# Nanobody mutants against a STAS domain-containing protein

Target, a STAS domain-containing protein: MPSIATMAETLCALPLDGEIVLDVSALAAPDLSVVQLIHSLRSEATAQGGDVRLSAPAGEALTALLHRGGFTDAMTPDDNAFWFHGVPLQ

Starting nanobody, numbered sequentially along the chain: EVQLVESGGGLVQPGRSLTLSCAASGFDFIKYEMGWYRQAPGKQRELVAAIGGGSIEYADSVKGRFTISRDNAKNSIYLQMNSLRPEDTALYYCAATLLGAISITYWGQGTQVTVSS

In silico complex, binder last:
């Protein structure tokens, strides 16, 4: 499995000015660095005029991580749409 | 800059054939799984055919009628569509997917295929 640094190099080198869909279903054990990488991709895509979306709502492991990391405490509507496709938490 | 440029769409009668082409640039073509997707009005985008390093997949609705092929020397994929039906009417998109722990897909702008009497 590639390291987070390798994933970041690959993903951040890509042009982000178009419609981009991320599939995170193959992540076995995501950690906070993965969440930060995805936030960085969202920010960079917005800066380039692009759009980044998930192919499916966050799975159980990623949802639990978002909870433990405190990301769900003040989640904006835009963040809810990104991570959970608009489905209310809990 | 990643570019995926589809061509070959048009209006055809049922039972006829079309060949779609997609020219790719801006990435290391051999590393990507390539595919054709389609979206009919009011429907979600669906996979039609995908071609990776050694495997080909088709949606059940097109098996036996559509053939995907890949030319790495020309950075291109093709979709041969035979025995077209009105239900094949859709905007057809070329897609390039980098598989990994996080997979990323780039999309083309699409080419319209209309099958009508």
């Amino acid at each position: 499995m590639p390291s987070i640094a390798t994933m970041a190099e690959t993903l951040c080198a890509l042009p982000l000015d178009g419609e981009i869909v991320l599939d995170v279903s193959a992540l076995a054990a995501p950690d906070l660095s993965v969440v930060q990488l995805i936030h960085s991709l969202r920010s960079e895509a917005t800066a380039q005029g692009g759009d980044v979306r998930l192919s499916a709502p966050a799975g159980e492991a990623l949802t639990a991580l978002l909870h433990r990391g405190g990301f769900t405490d003040a989640m904006t509507p835009d963040d809810n749409a990104f991570w959970f496709h608009g489905v209310p938490l809990q | 800059e990643v570019q995926l440029v589809e061509s070959g769409g048009g209006l055809v009668q049922p039972g006829r054939s079309l060949t779609l082409s997609c020219a790719a640039s801006g990435f290391d073509f051999i590393k990507y799984e390539m595919g054709w997707y389609r979206q009919a009005p009011g429907k979600q985008r669906e996979l039609v055919a995908a071609i990776g390093g050694g495997s080909i997949e088709y949606a059940d609705s097109v098996k036996g009628r559509f053939t995907i092929s890949r030319d790495n020397a020309k950075n291109s994929i093709y979709l041969q569509m035979n025995s077209l039906r009105p239900e094949d009417t859709a905007l057809y998109y070329c897609a390039a997917t980098l598989l990994g722990a996080i997979s990323i897909t780039y999309w083309g702008q699409g080419t319209q295929v209309t099958v009508s009497s």

All structures and binding outcomes here are computational predictions, and none has been measured.

## A101L and I102G

The binder's CDR3 loop changes from A to L at position 101 and I to G at position 102. The mutant ranks lower than its parent, the starting design.

In the parent, I102 packs against target M7, L22, V24 and L27, while A101 only grazes the surface. The mutant has no reliable pose, plausibly because glycine leaves that hydrophobic patch uncovered, though L101 may contribute.

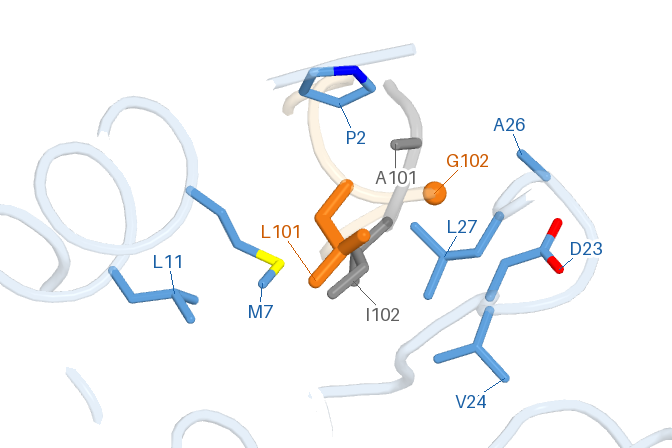
A101L and I102G near target M7, V24 and L27, with old side chains gray, new ones orange and target residues blue. The close-ups each come from a single predicted structure, whose polar contacts are dashed; the discussion ignores those that don't recur across predictions.

## I104L and Y106L

With I to L at position 104 and Y to L at position 106, both in CDR3, the rank is about unchanged and the parent stays.

Binder L104 keeps target L11 and L22 and trades L14 for I20. L106 still meets target I20 but loses tyrosine's packing and hydrogen bond at P15. New contacts, from binder V2 to target L14 and binder L98 to target M7, may compensate.

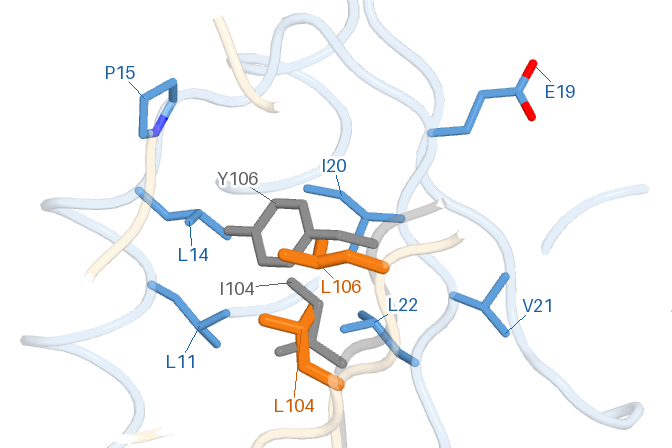
I104L and Y106L with target L11, P15, I20 and L22.

## I104W and T105F

Mutating I to W at position 104 and T to F at position 105 lowers the rank.

The parent's I104 sits among target L11, L14 and L22, and T105 forms a backbone hydrogen bond with target V21. The mutant cannot be placed with confidence. Tryptophan may be too bulky for the leucine cluster.

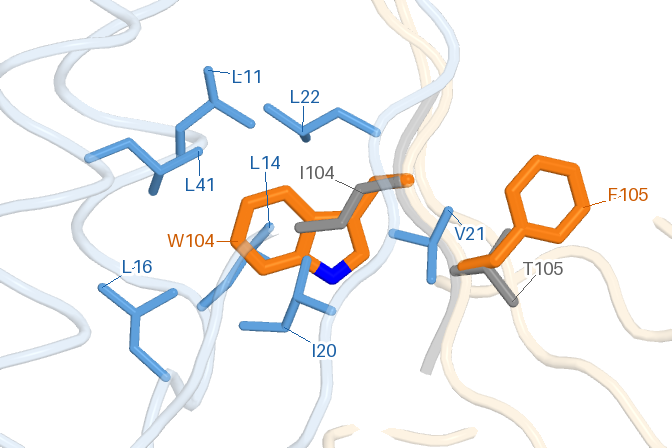
I104W and T105F beside target L11, L14, V21 and L22.

## S103R and Y106F

This mutant carries S to R at position 103 and Y to F at position 106, and is predicted to bind more weakly.

Parent S103 pairs backbone to backbone with target D23. Phenylalanine lacks the hydroxyl that Y106 can offer the backbone of target P15. Arginine might seem suited to acidic D23, but the pose is too uncertain to show a salt bridge.

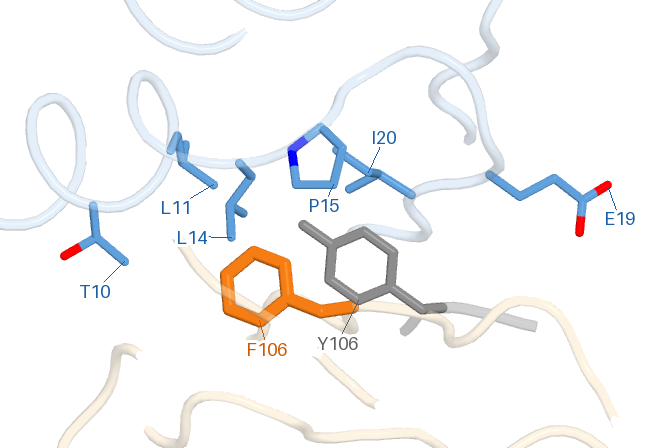
Y106F near target L14, P15 and I20.

## A101S and S103D

A to S at position 101, together with S to D at position 103, ranks below the parent.

No dependable complex emerges. Binder A101 has little contact to lose, so repulsion between the new aspartate and target D23 is a reasonable, unproven explanation.

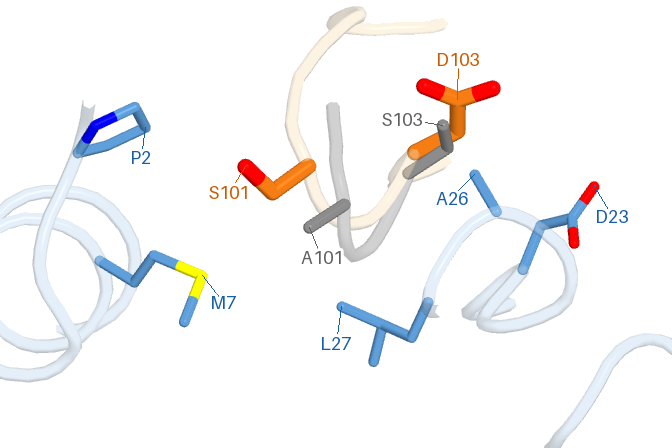
A101S and S103D with target M7, D23 and L27.

## I102L and T105S

The mutations are I to L at position 102 and T to S at position 105. Predicted binding weakens.

Both are conservative, yet the binding mode becomes uncertain. The patch around target L22 and V24 may prefer isoleucine's shape to leucine's, or serine may less readily hold the extended backbone that pairs with target V21.

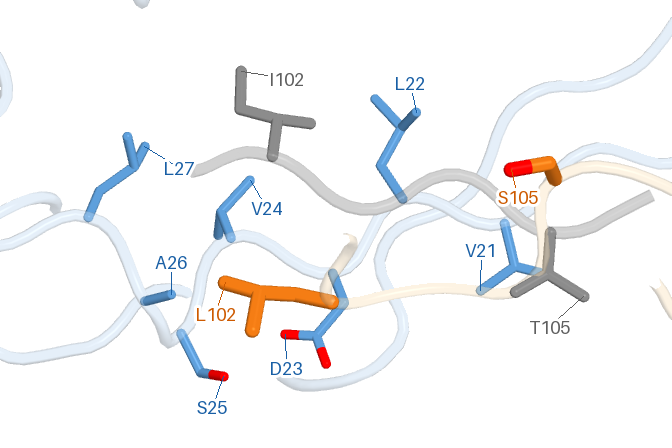
I102L and T105S laid onto the parent's pose, near target V21, L22 and V24.

## S103L and Y106L

Changing S to L at position 103 and Y to L at position 106 gives a lower-ranking mutant.

The original residues hydrogen-bond to the backbones of target D23 and P15, and their replacements have no trustworthy placement. Since L106 is tolerated alongside L104, suspicion falls on position 103.

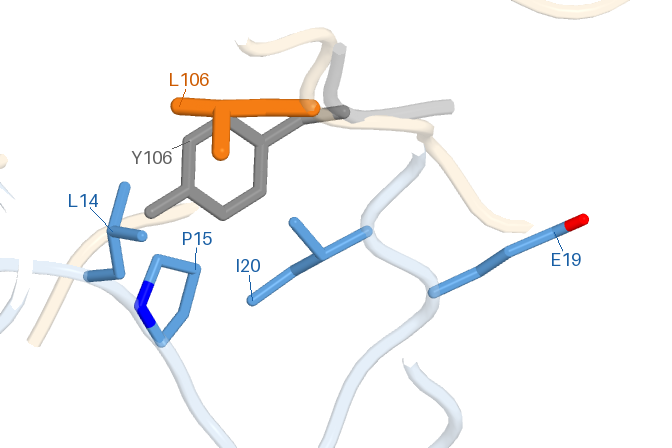
Y106L beside target P15, E19 and I20.

## S55R and A101I

S to R at position 55, in CDR2, and A to I at position 101 leave the rank roughly level, so neither is kept.

Binder residue 55 has no steady contact in either form. I101 packs against target M1, P2 and L27, but the extra contact brings no evident net gain.

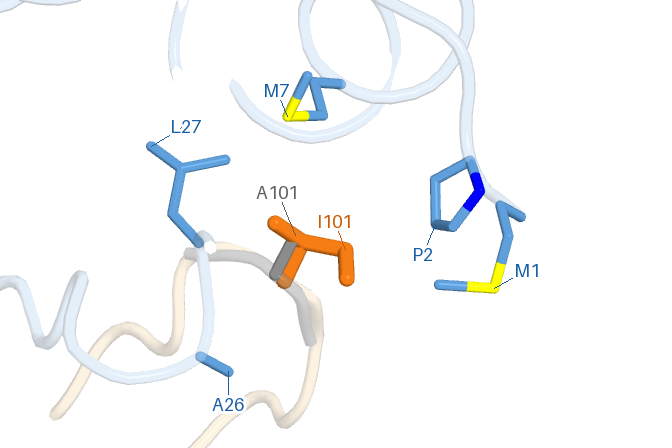
A101I with target M1, P2 and L27.

## A101V and I102F

Combining A to V at position 101 with I to F at position 102 makes little difference to the rank, and the parent remains.

V101 meets target P2. F102 keeps target L22 but shifts from M7, V24 and L27 toward T10, L11 and L14, apparently exchanging one hydrophobic patch for a comparable one.

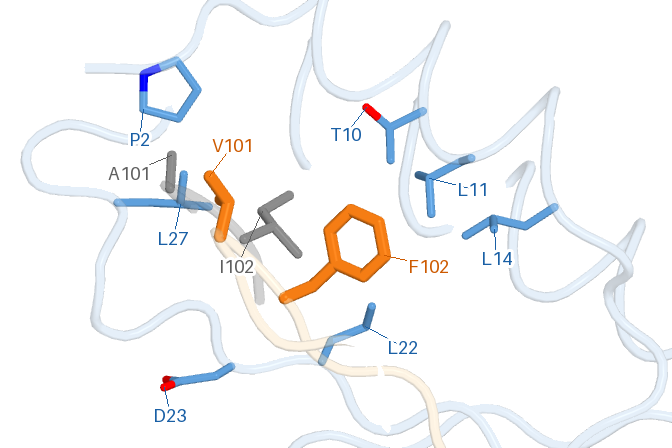
A101V and I102F near target P2, L11, L14 and L22.

## I104F and T105Y

With I to F at position 104 and T to Y at position 105, the nanobody is expected to bind more weakly.

The mutant lacks a convincing pose. As with tryptophan, a ring at 104 may fit poorly among the target leucines that accommodate isoleucine, although this pair alone cannot separate the mutations.

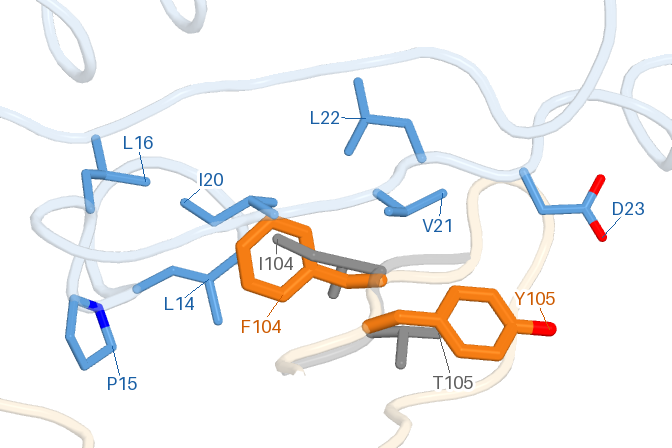
I104F and T105Y with target L14, V21, L22 and D23.

## Y32F and L98A

Y to F at position 32, in CDR1, accompanies L to A at position 98, in CDR3. The pair ranks lower.

In the parent, Y32 only brushes target L14, and L98 brushes target T10. Such light contacts do not explain why the mutant has no clear binding mode.

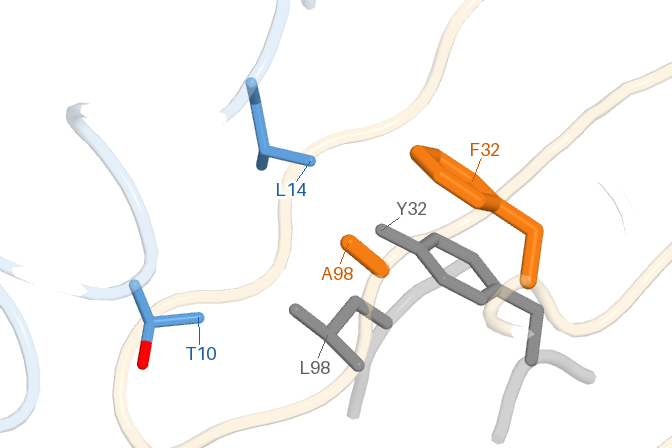
Y32F and L98A beside target T10 and L14.

## I104H and T105L

The mutant with I to H at position 104 and T to L at position 105 falls below the parent.

Its placement is uncertain. Histidine brings a polar ring to where isoleucine meets target L11, L14 and L22, probably a poor match for those nonpolar side chains.

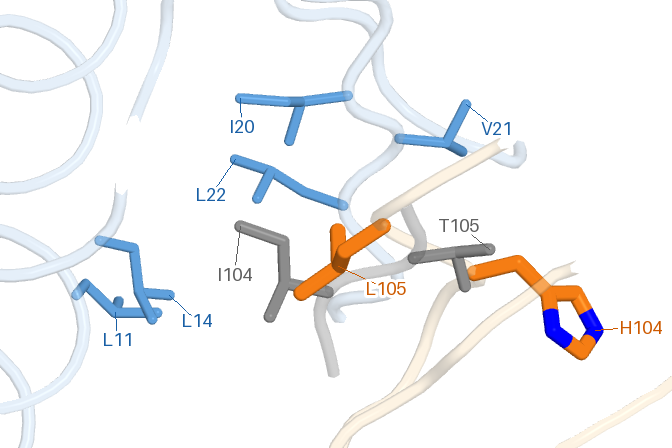
I104H and T105L overlaid on the parent's pose, with target L11, L14, V21 and L22.

## L98N and I102F

After L to N at position 98 and I to F at position 102, predicted binding is weaker.

No reliable contacts can be assigned. F102 is tolerated alongside V101, which points toward N98. Binder L98 hardly reaches target T10, so its hydrophobic side chain may instead support the loop's shape.

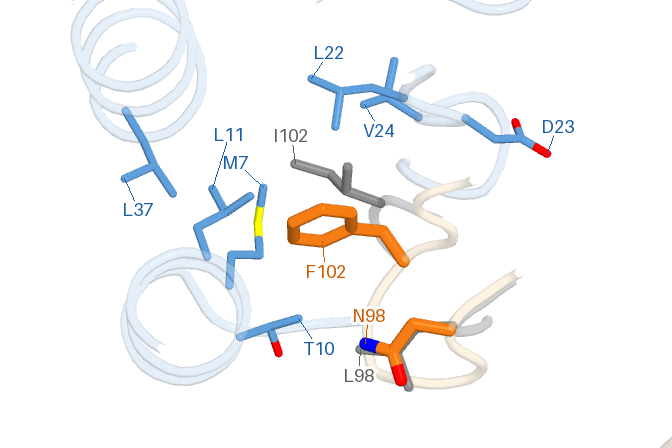
L98N and I102F near target M7, T10, L11 and L22.

## A101P and T105Y

A to P at position 101, with T to Y at position 105, ranks higher. This mutant becomes the parent.

P101 packs against target P2 and may stiffen the loop. Y105 retains the backbone bond to target V21 and adds packing against D23. Binder E1 no longer lies close to the like-charged target D17, while binder I104 loses target L22. Neither mutation can be credited alone, but the result suggests that F104 is the liability in the earlier Y105 mutant.

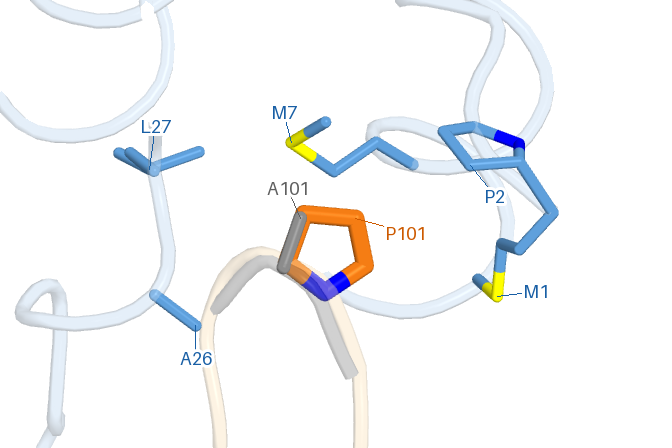
A101P with target P2, M7 and L27.

## G26L and S103M

G to L at position 26, in CDR1, and S to M at position 103 rank lower than the new parent.

L26 loses glycine's faint contact with target P15, and M103 preserves the backbone bond to target D23. These small differences leave the drop unexplained.

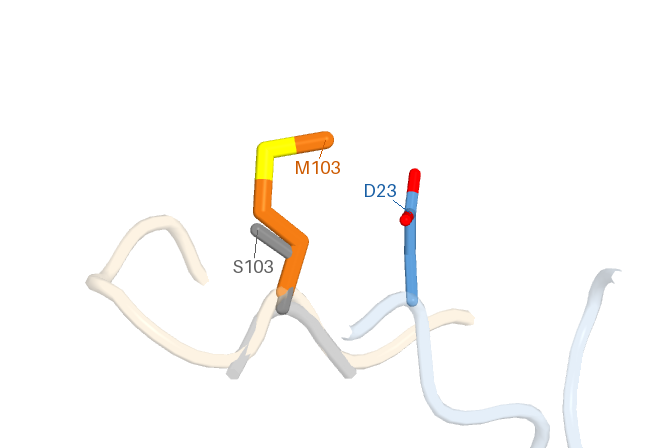
S103M beside target D23.

## L98I and I104V

Mutating L to I at position 98 and I to V at position 104 tightens predicted binding, and both mutations carry forward.

I98, like leucine, only skims target T10 and L14. V104 keeps target L14, gives up L11 and recovers L22. A smaller branched side chain may seat better here, though its effect is not isolated.

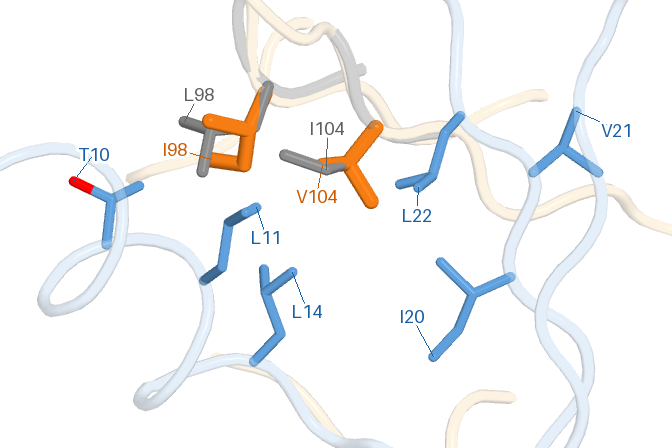
L98I and I104V near target T10, L11, L14 and L22.

## F27M and L99R

This mutant has F to M at position 27, in CDR1, and L to R at position 99, in CDR3. It ranks higher and replaces the parent.

Binder residue 27 still just grazes target P15, and residue 99 has no steady contact before or after. Elsewhere, binder E1 gains packing against target G18, and binder V104 loses target L22. The contacts offer no clear cause, so the benefit may be indirect.

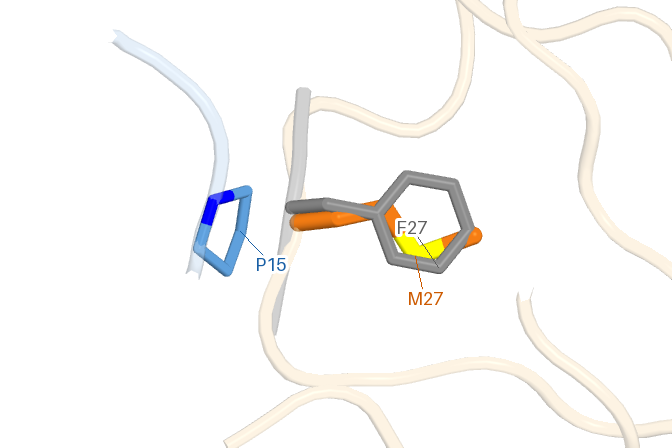
F27M beside target P15.

## P101M and Y105W

With P to M at position 101 and Y to W at position 105, the rank drops.

M101 keeps target P2 but exchanges M7 for L27. W105 holds the backbone bond to target V21, while its packing moves from D23 to V21. Losing either proline's rigidity or tyrosine's contact could account for the decline.

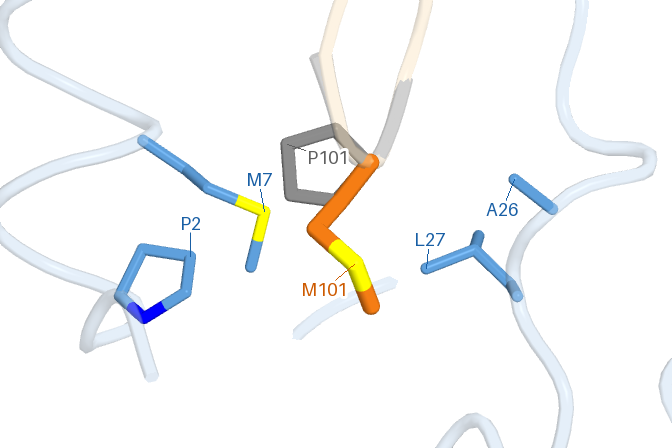
P101M with target P2, M7 and L27.

## Y32I and P101L

Y to I at position 32 and P to L at position 101 give a mutant that ranks far lower.

I32 loses tyrosine's light contact with target L14 and P15, and L101 keeps target M7 but loses P2. New packing of binder M27 on target P15 and binder I102 on target M7 does not compensate. The contact changes seem modest for so large a fall, which may reflect altered loop support.

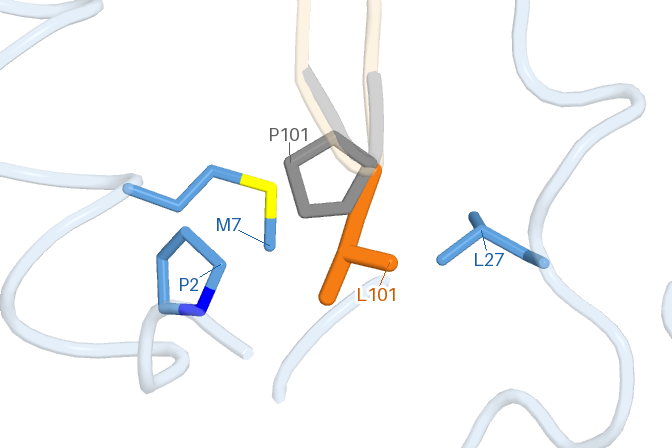
P101L near target P2, M7 and L27.

## The resulting design

The best design overall: EVQLVESGGGLVQPGRSLTLSCAASGMDFIKYEMGWYRQAPGKQRELVAAIGGGSIEYADSVKGRFTISRDNAKNSIYLQMNSLRPEDTALYYCAATIRGPISVYYWGQGTQVTVSS

It carries F27M, L98I, L99R, A101P, I104V and T105Y, ranks far higher than the starting nanobody, and has a confidently predicted interface.

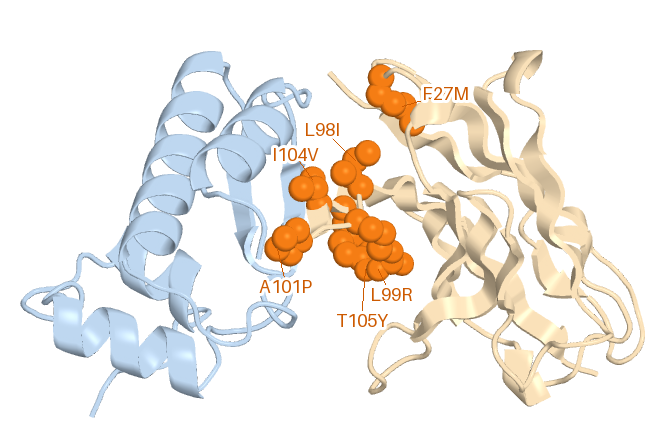
The whole final complex, with the target pale blue, the binder pale orange and side chains that differ from the start as orange spheres.

## What this target wants from a binder

The predictions favor a CDR3 that pairs with the target's strand, through backbone bonds from binder S103 to target D23 and binder Y105 to target V21. Alongside, I102 supplies a hydrophobic anchor against target L11, L22, V24, L27 and I38. Position 104 suits a modest aliphatic side chain, with valine meeting target L14. Proline at 101, against target P2 and M7, is favored together with tyrosine at 105, against target D23.

Binder Y106 hydrogen-bonds to the backbone of target P15 and packs against I20, although leucine is tolerated there in one pairing. The framework also contributes: E1 meets target D17 and G18, V2 meets target P15, and W107 meets target V21.

The predictions disfavor rings at binder position 104, glycine or leucine at 102, alanine or asparagine at 98, and the tested replacements of S103, Y32 and P101. Every mutant combines two mutations, so these preferences for single positions remain inferences.